The target was a Uma2 family endonuclease from Actinomycetota. Nothing here was measured at the bench: every structure and every effect on binding came from a prediction.

Target sequence: MTTMRATIPTGPWTVADLDDLPRDSPTVRYELIDGALLVTSEPTLQHQRVNARLLRVLQDAAPPGLEVFLPIDVRLSPVRQIVPDITVVRSSDATGKRLSGRPLLVVEVQSPSTRAVDLTLKRRVLEETGVPSYWLVEPDALVLTVLELDGGTYREVARVSGDQPFDAVRPFPVRIVPADLSR

Starting design: IIIRVNEDMSEEDFKVIKKLIKIARKKGVDVKIILESENGEYEFWDEGLEEFLKFMKIKLEKK

The starting binder, a 63-residue miniprotein, had no well-defined placement on the target. It served as the initial working design, the best so far, on which swaps were made and against which they were compared.

## Trial 1

E12R/D13H was predicted to bind better and became the working design. The binder now took up a defined position, with helix residue R12 against the target's D24, S25 and P26, and its neighbor H13 against the target's V28 and E42. Shedding negative charge near these acidic target residues may have helped, though the swaps were not separated.

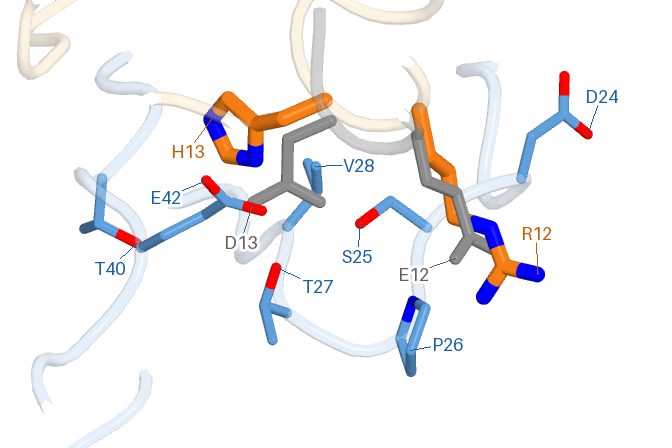
E12R and D13H near target D24, S25, P26, V28 and E42, with old side chains in gray, new ones in orange and target residues in blue. Each close-up shows one of several predicted models, with close polar atoms joined by dashes; the description keeps to bonds found in a majority of the models.

## Trial 2

R4Q/K27R was favored by the calculation and carried forward. In the binder's first strand, Q4 kept the arginine's backbone pairing with target V39 and S41 and its contact with target S113, and also reached target T114. In the helix, R27 rested against target W13 as the lysine had, but added a salt bridge to target D17. Either swap could have supplied the gain.

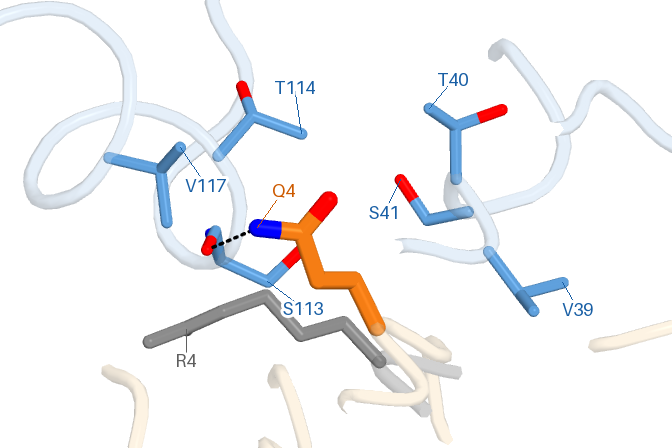
R4Q beside target V39, S41, S113 and T114.

## Trial 3

D30Y/E36L was predicted to bind worse and was dropped. The model could no longer place the binder reliably. Its loop residue D30 had made no consistent contact, whereas E36, in the second strand, had hydrogen-bonded to target S111 and S113. A leucine side chain cannot make those bonds, a plausible but unisolated cause.

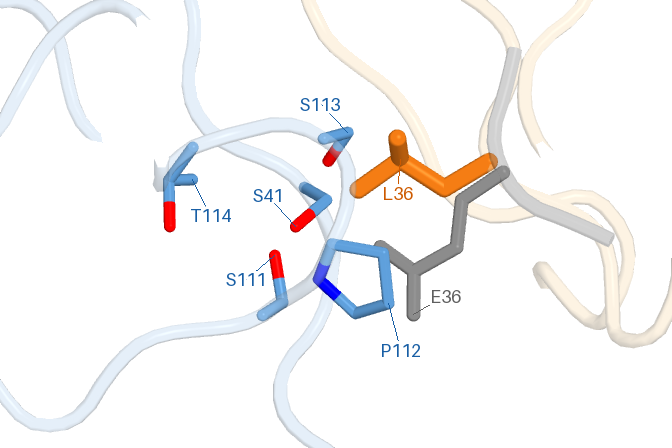
E36L, overlaid on the earlier design's pose, near target S111, P112 and S113.

## Trial 4

The calculation strongly disfavored N6L/I34L, and it was set aside. Binder N6, in the first strand, had only grazed target S41 and E42, and I34, in the second, had leaned on target S113. With both replaced, the binding position became uncertain. Such light contacts did not explain so large an effect.

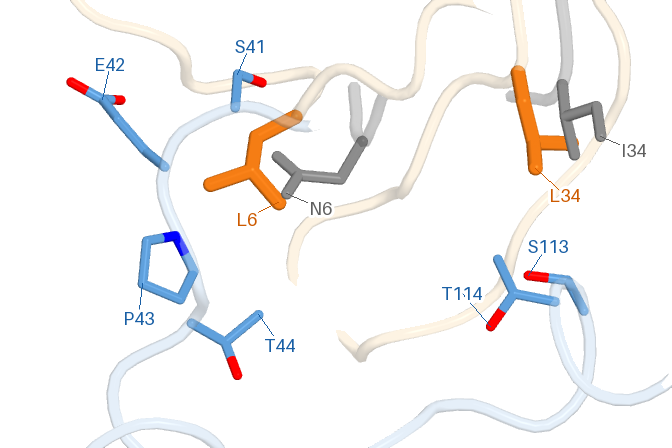
N6L and I34L near target S41, E42 and S113.

## Trial 5

I1W/N6V was predicted to be severely damaging and was not kept. Again no clear binding position emerged. Binder I1 had sat against target W13 and L37, where tryptophan may have been too bulky. However, this trial also shared the loss of binder N6 with the previous one, so the asparagine may have mattered more than its contacts suggested.

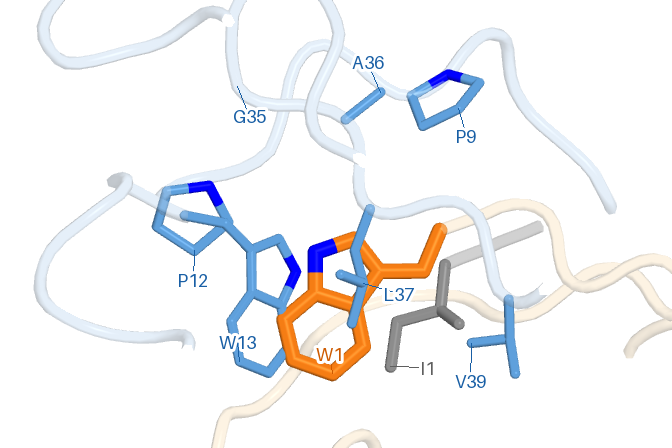
I1W, overlaid on the earlier design's pose, beside target W13 and L37.

## Trial 6

I1M/K32L was predicted to be advantageous and became the working design. Binder M1 touched the same target residues as the isoleucine, W13 and L37, and its flexible chain may have fitted this hydrophobic patch more comfortably. Position 32, in the binder's second strand, made no lasting contact as either lysine or leucine. The contacts left the gain unexplained.

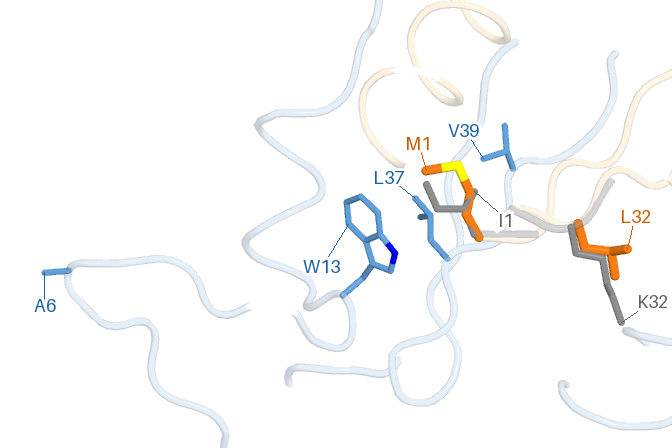
I1M and K32L, with target W13, L37 and V39.

## Trial 7

I2D/H13S was predicted to bind far worse and was discarded. The binder lost its defined placement. Its I2 had paired through the backbone with target L37 and V39, and aspartate, a poor strand former, may have unsettled that pairing. Binder H13 had hydrogen-bonded to target T27 and touched V28 and E42, so its replacement could also have contributed.

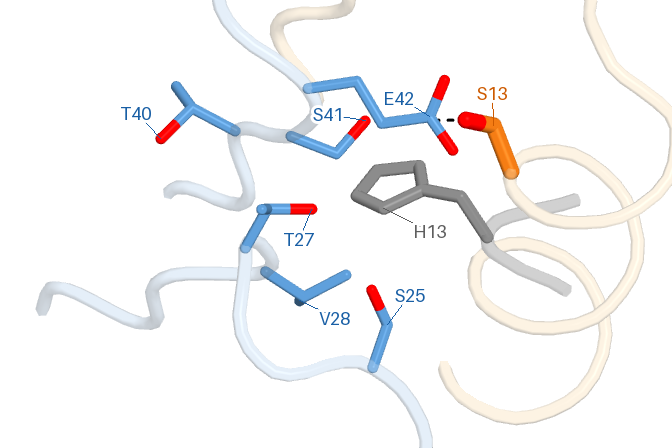
H13S near target T27, V28 and E42.

## Trial 8

M1L/K19E was heavily disfavored by the calculation, and the working design stayed as it was. Binder L1 held on to target L37 but lost W13. In the helix, E19 still touched target P22 but gave up the lysine's salt bridge to target D24. Binder K15 picked up a bridge to D24, evidently without making up the difference. Both the lost aromatic contact and the charge reversal near an aspartate were plausible costs.

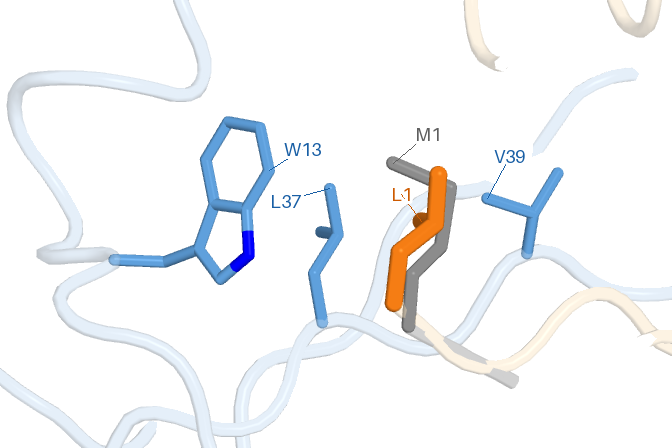
M1L beside target W13, L37 and V39.

## Trial 9

H13D, made alone, was predicted to bind better and was adopted. Like the histidine, binder D13 hydrogen-bonded to target T27 and touched V28. It added hydrogen bonds to target S25 and the backbone of E42, and a contact with S41, while binder Q4 gained a bond to target T40. This polar network apparently outweighed the nearby negative charge of target E42 and some bonds lost elsewhere. Since the swap restored the starting residue, it also hinted that E12R had driven the gain in trial 1.

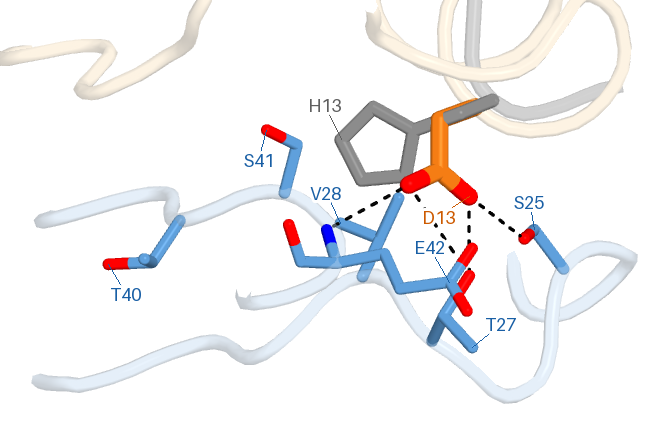
H13D among target S25, T27, V28, S41 and E42.

## Trial 10

L20I/E36I was predicted to be very damaging and was dropped. In the binder's helix, I20 met the same target residues as the leucine: P22, Y30 and V39. Binder E36 had by now only been resting against target P112, and I36 lost even that. A hydrophobic side chain may have been ill-suited to this serine-rich stretch, and β-branched isoleucine is also less favorable than leucine in a helix.

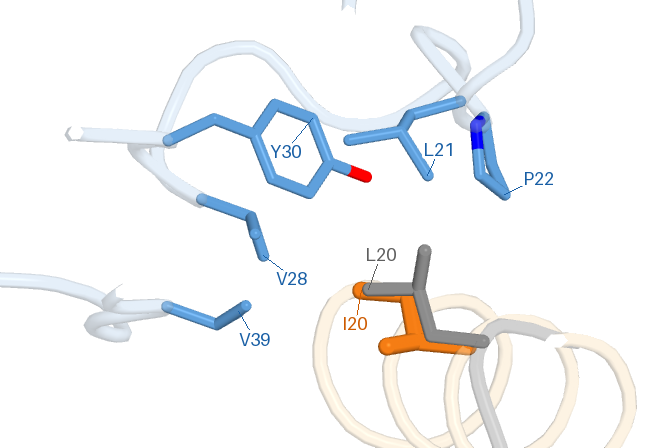
L20I against target P22, Y30 and V39.

## Trial 11

L20W/I34S was predicted to be tolerated, with essentially no change, and was not carried forward. Binder W20 traded target P22 and V39 for W13, L21 and L37, and stayed against target Y30, adding a hydrogen bond to it. Binder S34 touched target S113 as the isoleucine had. The hydrophobic patch seemed to have room for a larger ring, but binder I3, V16 and K19 each lost a contact, perhaps offsetting any benefit.

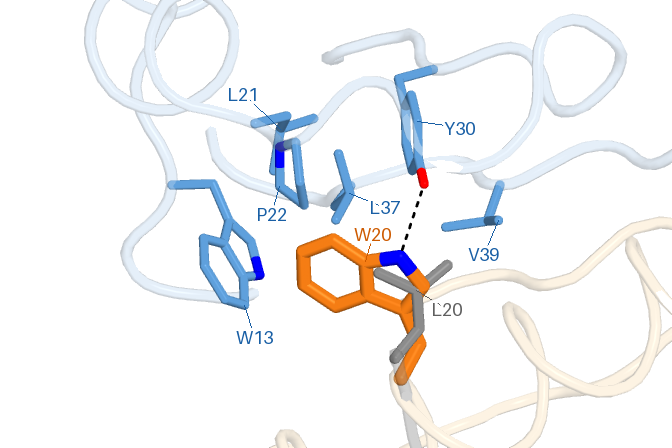
L20W among target W13, L21, Y30 and L37.

## Trial 12

The calculation disfavored Q4I/E36L, so it was set aside. Binder I4 reached target L38 and kept its backbone pairing with V39, but lost the pairing with S41 and the hydrogen bond to T40. Binder L36 only brushed target P112 and S113. Both swaps put hydrophobic groups beside target hydroxyls, and every hydrophobic replacement at position 36 had now appeared in a poorer design, though never alone.

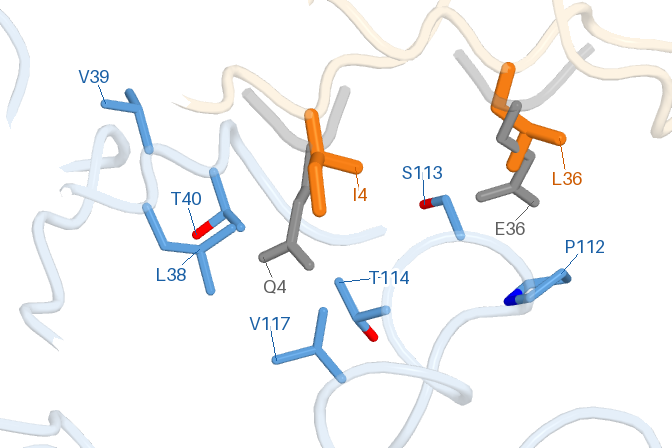
Q4I and E36L near target L38, V39, T40, P112 and S113.

## Trial 13

N6D/D13W was predicted to bind much worse and was not kept. Binder D6, like the asparagine, made only glancing contact, but it brought a negative charge into the neighborhood of target E42. The binder's new W13 lay across target V28, V39, T40 and S41, without the aspartate's hydrogen bonds to target S25, T27 and the E42 backbone. Added bulk was probably a poor substitute for those bonds.

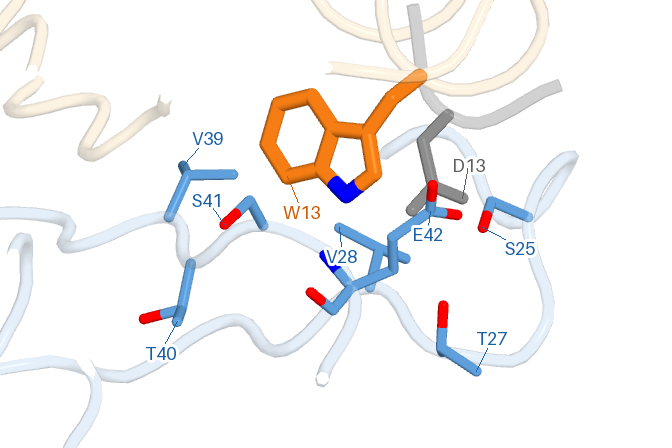
D13W near target S25, T27, V28, V39, T40 and S41.

## Trial 14

V16W/E36D was strongly disfavored by the calculation and was discarded. In the binder's helix, V16 had nestled against target D24, S25 and V28. W16 left S25 and spread to target P22, Y30 and V39, while binder R12 lost target P26 and binder D13 lost T27 and V28. Binder D36 formed hydrogen bonds to target S111 and S113. The pattern suggested that the large ring had dislodged its helix neighbors.

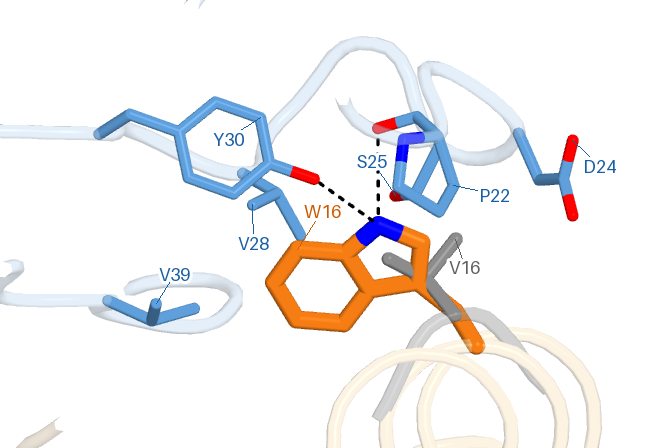
V16W among target P22, D24, S25, V28, Y30 and V39.

## Trial 15

S10P/E36D was predicted to bind better and became the working design. In the loop before the binder's helix, P10 rested on target E42, which the serine had only skimmed, and binder R12 gained a salt bridge to E42. Proline may have stiffened this loop. Binder D36 kept the glutamate's contact with target P112 and again hydrogen-bonded to S111 and S113. Its presence here pointed to V16W as the likelier liability in trial 14, though its own share of the gain was not isolated.

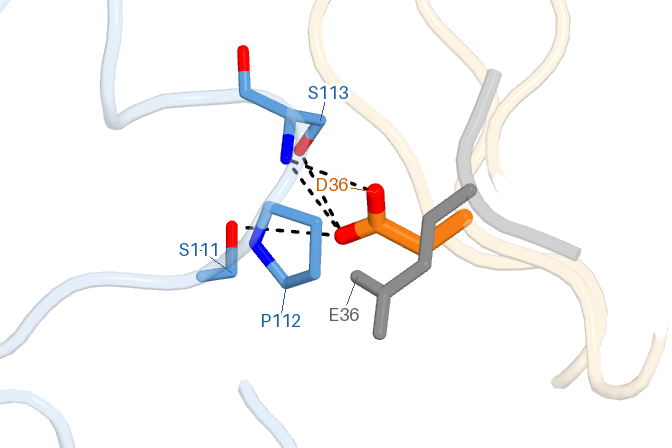
E36D beside target S111, P112 and S113.

## The resulting design

The best design overall carried I1M/R4Q/S10P/E12R/K27R/K32L/E36D. It was predicted to bind far better than the start, with a confidently modelled interface.

Final design: MIIQVNEDMPERDFKVIKKLIKIARKRGVDVLIILDSENGEYEFWDEGLEEFLKFMKIKLEKK

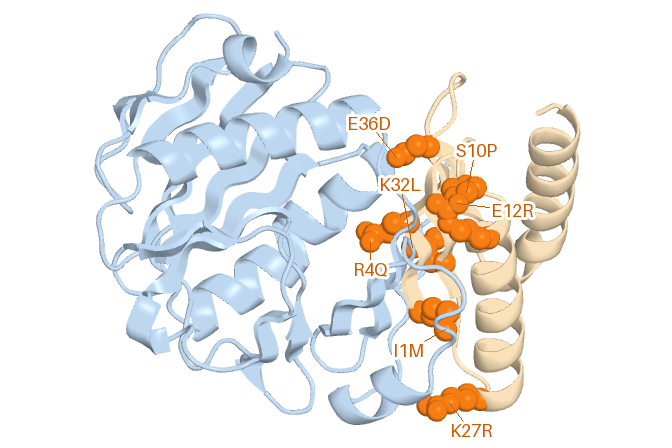
The final complex, with the target in pale blue, the binder in pale orange and side chains that differ from the start as orange spheres.

## What the predictions favored

The modelled interface centered on the binder's first strand, where I2 and Q4 paired through their backbones with target L37, V39 and S41. The predictions favored methionine at binder position 1 against target W13 and L37, a hydrophobic strand former at 2, glutamine at 4 beside target T40, and retaining asparagine at 6.

Along the binder's helix, they favored aspartate at 13 for hydrogen bonds to target S25 and T27, compact valine at 16, and leucine at 20 against target P22, Y30 and V39, where tryptophan was also tolerated. Positive side chains at binder positions 12, 19 and 27 met target E42, D24 and D17, respectively. The favored design also had proline at 10 against target E42, and a short hydrogen-bond acceptor, aspartate, at 36 facing target S111 and S113.

The changes to avoid were tryptophan at binder positions 1, 13 or 16, hydrophobic residues at 4, 6 or 36, and acidic residues at 2, 6 or 19. Each appeared only alongside another swap, so these cautions remained inferences from the predictions.